The target is a DUF3783 domain-containing protein from Clostridiaceae.

Target sequence: MDAQKRNPRRVLLTHALDPMDLAKLEVLGHEILVVNDANGGATLKELLEAKAAPTKKPLPLEKVVIFNGYSEADLKQGVLAIRESFPVRPIIAAVTDHSYLWSFEFLLTEHLIADRDWNLRNAAEYQNNLQKEKAARADGASAASSVEG

Starting minibinder sequence: SKEEQLAEARRKLKNVKRKLQELVNEAVELDDRAEELGEDVEEEIEEVYQEFIQAYKEFRKLKYQIAVLTGDEEALRNARQGPQYFSPFLRDQ

This is the structural model for those sequences.
């Protein structure tokens, strides 16, 4: 399969969203493809082609929204709307040339959850380092500002 | 006629879409009120949720009806892959 020609179908692949979450997306004009244990063993390509394969194990009940076929501008707007309106923020991603050929189960369990956890850890380390720099800068900034100024 | 049925279905879809937005907003307001004021809103939220479920079922039914009337194969495929609790293929077939 030629990975350069991804299915242009404009749709959100979703998992574990409740009815209120789904309605918010549909009211905004999004089309929804629900991924669950019955179809999440299929690749994203296969899901977009309306094919299904069961997962090997029950999927983790982590909320997921994956954008496919959206322009960069529409993707940005869609992500912002989700961040503003969802009380429990889902994992948000877009289909890529790499993930397109992965099963949803593999993508969720081996990448999306791990990437979120890694990003949360790095954000905490970044905030900690920023606070240390901010404190050091406060001590030195008054001296440096006096010299420049 | 088919044209009249389509126009009516589209009008109803617009109305129920607006109703869904109103119910979502109401649920958010109730959650905010409960959090800020410590109010018990369980009965009010349940009422909103029941109205929401009925409106969402109607919304899904109308999308399917329009897809059939227009012969839109992509929309029919979307209906089959969409939320099953509200899918017309599981409830109206």
């Amino acid at each position: 399969m030629d990975a350069q020609k991804r299915n242009p179908r404009r749709v959100l692949l979703t998992h574990a969203l409740d009815p209120m979450d789904l309605a918010k997306l549909e009211v905004l004009g999004h089309e929804i493809l629900v991924v669950n244990d019955a179809n999440g063993g299929a690749t994203l390509k296969e899901l977009l082609e309306a094919k299904a394969a069961p997962t090997k194990k029950p999927l983790p009940l982590e909320k997921v929204v994956i954008f496919n076929g959206y322009s960069e501008a529409d993707l940005k707007q869609g992500v912002l709307a989700i961040r503003e309106s969802f009380p429990v923020r889902p994992i948000i991603a877009a289909v890529t040339d790499h993930s397109y050929l992965w099963s949803f189960e593999f993508l969720l369990t081996e990448h999306l959850i791990a990437d979120r956890d890694w990003n949360l850890r790095n954000a905490a380390e970044y905030q900690n380092n920023l606070q240390k720099e901010k404190a050091a800068r406060a001590d030195g900034a008054s001296a440096a500002s006096s010299v420049e100024g | 006629s088919k044209e009249e049925q389509l126009a009516e279905a589209r009008r109803k879809l617009k109305n129920v879409k607006r109703k869904l937005q109103e119910l979502v907003n109401e649920a958010v307001e109730l959650d905010d009120r409960a959090e800020e004021l410590g109010e018990d809103v369980e009965e009010e939220i349940e009422e909103v949720y029941q109205e929401f479920i009925q409106a969402y079922k109607e919304f899904r039914k109308l999308k399917y009806q329009i897809a059939v009337l227009t012969g839109d194969e992509e929309a029919l495929r979307n209906a089959r892959q969409g939320p099953q609790y509200f899918s017309p293929f599981l409830r109206d077939q």

All structures and outcomes here are computed predictions, and none has been checked by experiment.

## Variant 1: I45Q and R77A

Binder I45, in helix 2, has no steady target contact. R77, in helix 3, rests against target A50, near the like-charged target R9. Modeling suggests that, upon I45Q and R77A, the binder loses much of its affinity. No reliable pose emerges, so contacts cannot explain the loss. The starting design remains the parent.

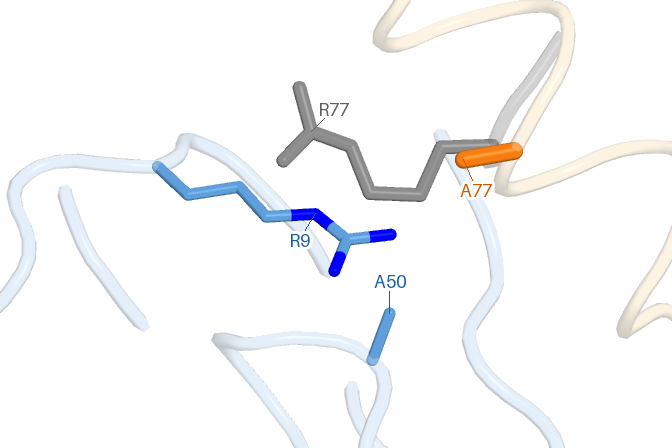
R77A on the parent's pose near target R9 and A50, with the old side chain gray, the new one orange and target residues blue. These views use one predicted model apiece and draw its polar contacts as dashes; the description keeps to bonds found in a majority of the models.

## Variant 2: F52W and N78H

Binder F52, in helix 2, covers P19, M20 and A23 on a target helix. N78, in helix 3, hydrogen-bonds to target R9 and touches target E31. With F52W and N78H, the binder ends up with far worse predicted binding. Its placement is uncertain. Tryptophan may be too bulky, or histidine may miss the hydrogen bond.

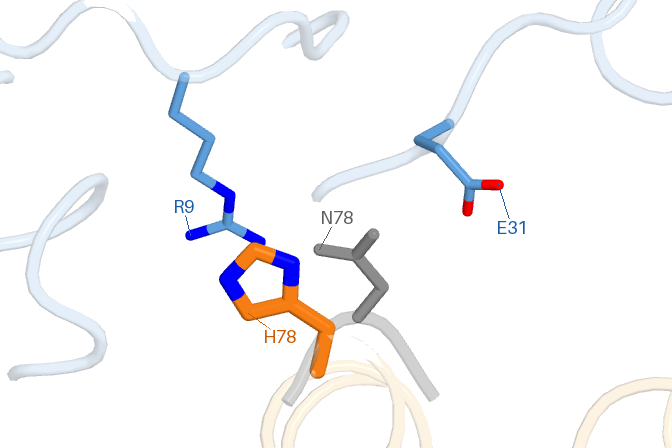
N78H on the parent's pose, beside target R9 and E31.

## Variant 3: Q21E and F59Y

Binder Q21, in helix 1, grazes target V27, while F59, in helix 2, lies against target E26. Our model estimates that Q21E with F59Y greatly diminishes binding. There is no dependable pose to interpret, though added negative charge may be unwelcome near an acidic part of the target.

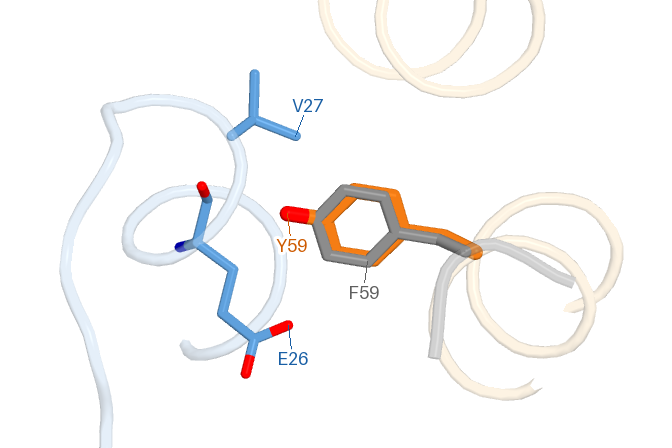
F59Y with target E26 and V27.

## Variant 4: K17I and V24I

In binder helix 1, K17 touches target V27, and V24 touches target M20 and K24. After K17I and V24I, the binder is predicted to bind much tighter, and this variant becomes the parent.

I17 keeps the contact with target V27, while I24 adds target A23 to its neighbors. Elsewhere, binder P83 reaches target E26 and binder Y85 reaches target P19. Isoleucine plausibly suits a valine partner better than charged lysine does, and fills more space than valine at position 24, but neither mutation is tested alone.

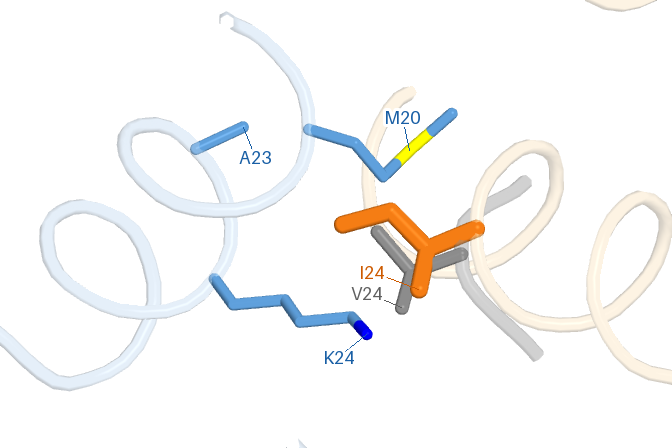
V24I with target M20, A23 and K24.

## Variant 5: I24G and P83R

Binder I24 sits on target M20, A23 and K24. P83, in the loop after helix 3, nestles among target L22, E26, I32 and V34. Modeling suggests that I24G and P83R cost the binder a great deal of affinity.

Neither new residue holds a steady contact. The pose shifts, and despite some new contacts, binder Q81 loses its backbone hydrogen bond with target V34. Removing two nonpolar side chains probably undermines the fit, and glycine may also weaken the helix.

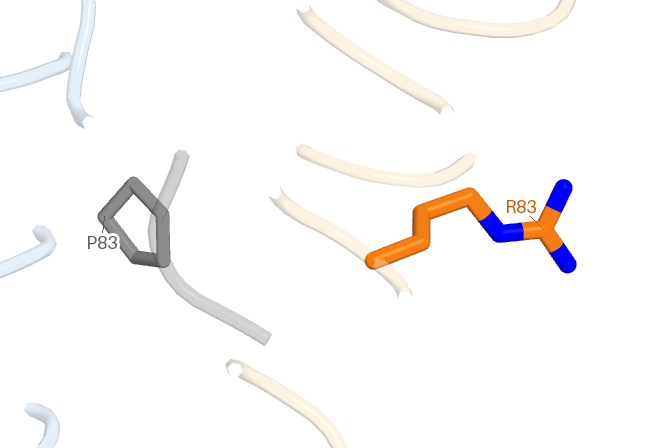
P83R, with the parent overlaid on the new pose.

## Variant 6: Y56L and N78K

Binder Y56, in helix 2, contacts target P19, L22 and A23 and hydrogen-bonds to target E26. Binder N78 hydrogen-bonds to target R9. As for Y56L and N78K, the binder is predicted to end up binding far worse. The model cannot place it with confidence. Leucine lacks tyrosine's ring and hydroxyl, and lysine may repel target R9, so either could be responsible.

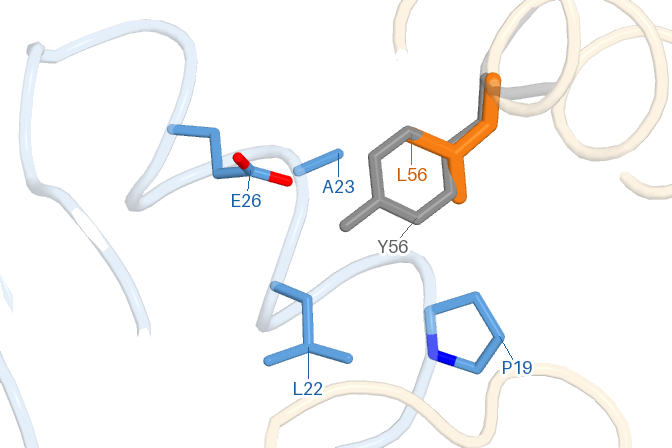
Y56L on the parent's pose, with target P19, L22, A23 and E26.

## Variant 7: I24L and G82I

Binder I24 meets target M20, A23 and K24, while loop residue G82 only brushes the target strand at I32 and V34. Our model estimates that I24L with G82I sharply reduces binding. No trustworthy pose results. Leucine's different branching may fit poorly, or the loop may not accommodate a bulky hydrophobic residue.

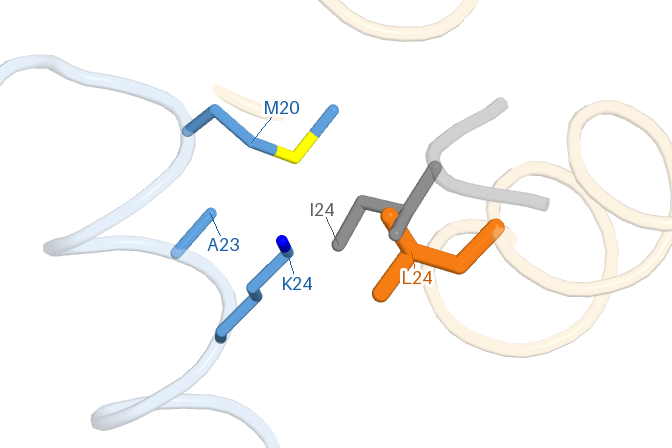
I24L with target M20, A23 and K24.

## Variant 8: E58L and R77E

Binder E58, in helix 2, makes no lasting target contact, and R77 lies against target R9 and A50. After E58L and R77E, the binder is expected to bind much more loosely. The pose is unresolved, leaving the cause unclear. Reversing the charge beside target R9 looks attractive on paper, yet both variants that replace R77 fare badly, each alongside a second mutation.

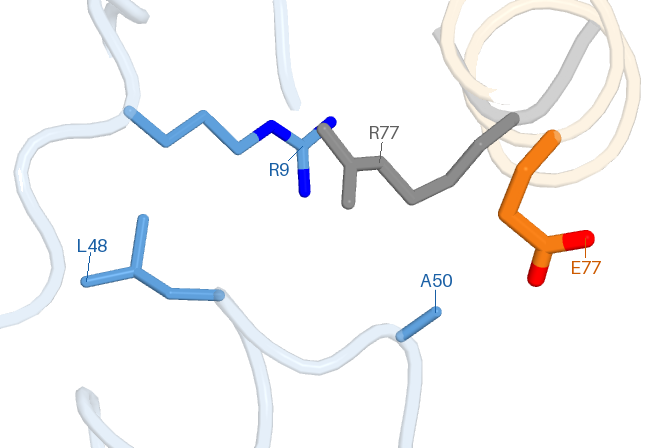
R77E on the parent's pose, with target R9, L48 and A50.

## Variant 9: I17K and G82L

Binder I17 leans on target V27, and G82 skims target I32 and V34. Modeling suggests that, upon I17K and G82L, affinity falls steeply.

The restored lysine still touches target V27, but L82 finds no steady partner. The pose moves, breaking binder K63's salt bridge to target E31 and binder Q81's hydrogen bonds to target R9 and V34. As in variant 7, a large hydrophobic residue at 82 may disturb the loop, though losing I17 could also matter.

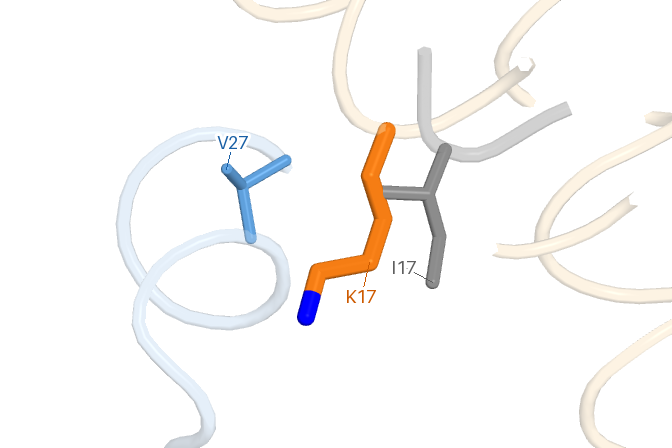
I17K with target V27.

## Variant 10: E74F and G82N

Binder E74, in helix 3, scarcely reaches target R9, and G82 has only glancing contact with target I32 and V34. With E74F and G82N, the binder ends up with better predicted binding, and this variant becomes the parent.

F74 spreads across target R9, E31, L33, L48 and A50, while N82 hydrogen-bonds to target N36. In the shifted pose, binder I24 reaches target V27 and binder D72 forms a salt bridge with target R9, although it also nears the like-charged target E31. Binder K63 loses its salt bridges to target E26 and E31, and binder N78 its hydrogen bond to target R9. The new aromatic packing and polar contacts together appear to outweigh those losses.

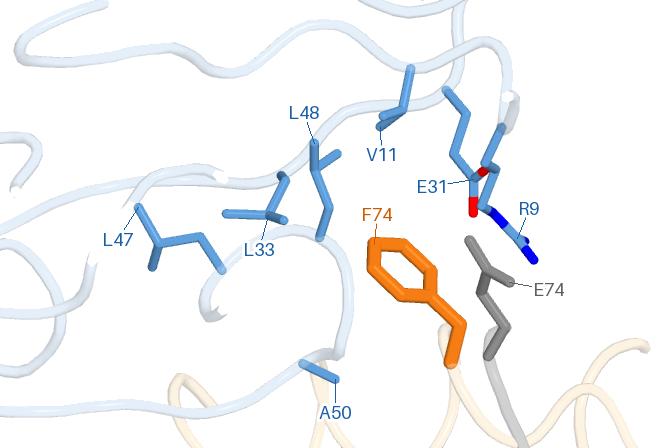
E74F with target R9, V11, E31, L33, L47, L48 and A50, the parent overlaid on the new pose.

## Variant 11: Q81W and N82S

Binder Q81, in helix 3, now hydrogen-bonds to the backbone of target A50, and N82 bonds to target N36. Our model estimates that Q81W with N82S leaves binding about unchanged, so the parent stays.

W81 lies against target V34, A38, N39 and A52, while S82 just grazes target V34. Added packing may roughly offset the lost hydrogen bonds.

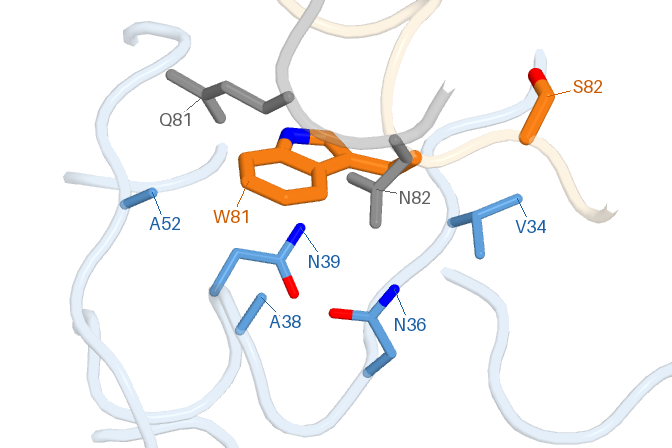
Q81W and N82S with target V34, N36, A38, N39 and A52, the parent overlaid on the new pose.

## Variant 12: I17M and F52M

Binder I17 contacts target V27, and F52 covers target P19, M20 and A23. After I17M and F52M, the binder is predicted to bind far more weakly.

M17 still touches target V27, but M52 retains only target M20, and binder Y56 loses target P19. Flexible methionine probably cannot cover this nonpolar patch as a flat ring does, although position 17 may contribute.

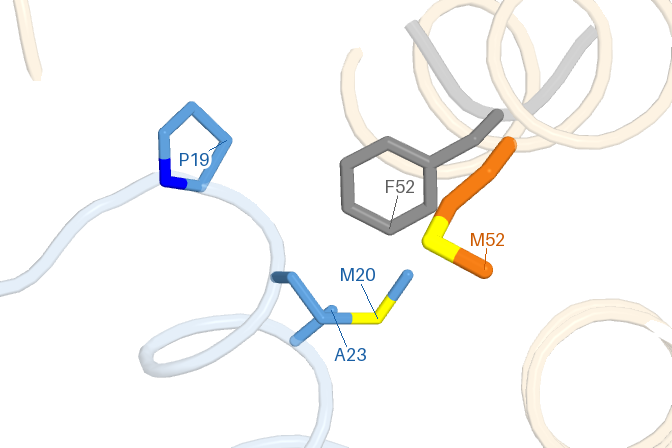
F52M with target P19, M20 and A23.

## Variant 13: I24V and R60Y

Binder I24 spans target M20, A23, K24 and V27. R60, in helix 2, forms a salt bridge with target E26. Modeling suggests that, upon I24V and R60Y, the binder loses much of its affinity.

V24 keeps only target M20 and K24. Y60 touches and hydrogen-bonds to target E26, but offers no opposing charge. Binder F74 gains target E49, while binder Y56 again loses target P19. Thinner packing and the missing salt bridge are both plausible causes.

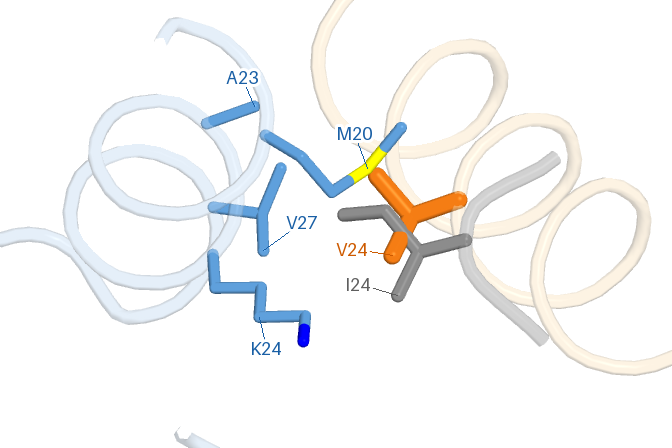
I24V with target M20, A23, K24 and V27.

## Variant 14: Y56V and Q81Y

Binder Y56 rests on target P19, A23 and E26, hydrogen-bonding to the last. Binder Q81 bonds to the backbone of target A50. As for Y56V and Q81Y, the binder is expected to end up binding far worse.

V56 has no steady target contact, while Y81 lies along target A50, K51 and A52. Since variant 11 tolerates an aromatic residue at 81, losing Y56 is the likelier cause.

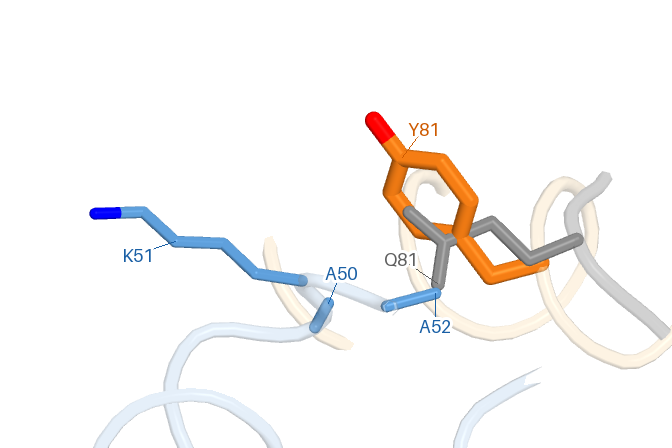
Q81Y with target A50, K51 and A52.

## Variant 15: I17W and I24V

Binder I17 and I24 both touch target V27, and I24 also meets target M20, A23 and K24. Our model estimates that I17W with I24V strongly diminishes binding.

W17 contacts target V27 and hydrogen-bonds to its backbone, but V24 loses steady contact and binder Y56 loses target P19. A larger residue at 17 and a smaller one at 24 may keep helix 1 from lying flush.

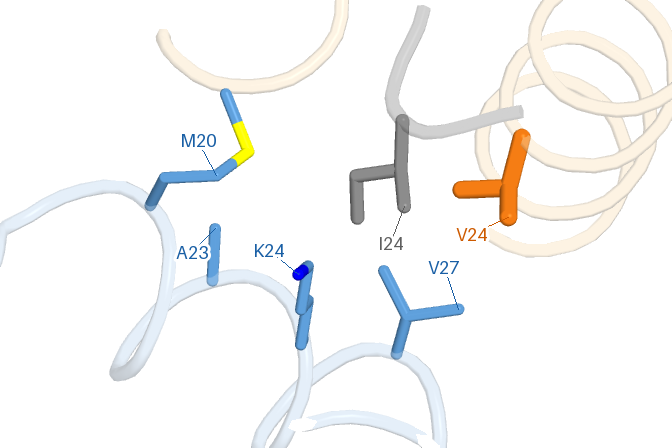
I24V beside target M20, A23, K24 and V27.

## Variant 16: F74M and F86L

Binder F74 covers target R9, E31, L33, L48 and A50, while loop residue F86 lightly touches target I32. After F74M and F86L, the binder is predicted to bind more loosely.

M74 retains only target R9 and L33, and L86 has no steady partner. The shrunken footprint at 74 is the more probable reason, since F86 makes little contact to begin with.

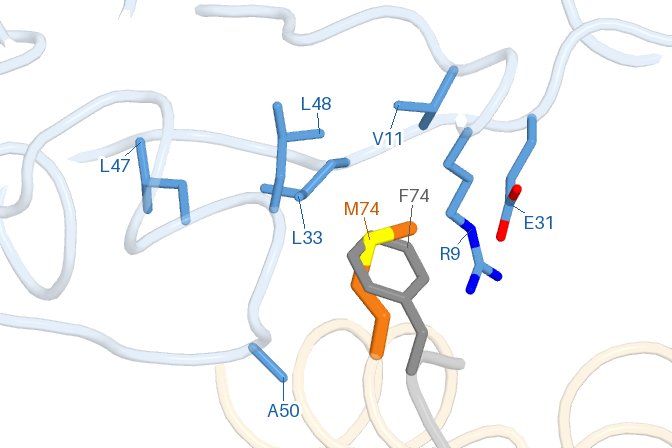
F74M with target R9, V11, E31, L33, L47, L48 and A50.

## What the predictions favor

The best design is variant 10, which carries K17I, V24I, E74F and G82N. It is predicted to bind far better than the start, with a confidently modeled interface.

Final sequence: SKEEQLAEARRKLKNVIRKLQELINEAVELDDRAEELGEDVEEEIEEVYQEFIQAYKEFRKLKYQIAVLTGDEFALRNARQNPQYFSPFLRDQ

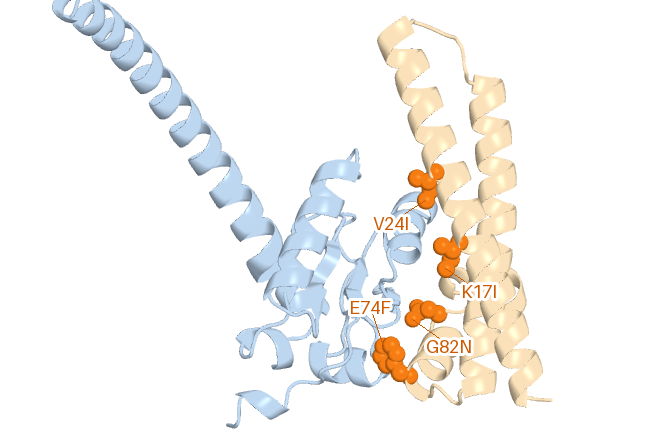
The final complex, with the target pale blue, the binder pale orange and the side chains from K17I, V24I, E74F and G82N as orange spheres.

Because all mutations come in pairs, preferences at single positions are inferences. Along the target helix from P19 to V27, the predictions favor close nonpolar packing: isoleucine at binder positions 17 and 24, alongside binder L20, and the rings of F52 and Y56. Target E26 is served by a hydrogen bond from binder Y56 and a salt bridge from binder R60.

At the patch around target L33, L48 and A50, they favor phenylalanine at binder position 74. Position 82 suits a small polar residue, with asparagine reaching target N36, and position 81 accepts glutamine, or tryptophan when paired with S82.

The predictions argue against shrinking binder I24, removing the rings at 52, 56 or 74, enlarging 52 to tryptophan, and placing bulky hydrophobic residues at 82. They also suggest caution in replacing binder R60, R77, N78 or P83.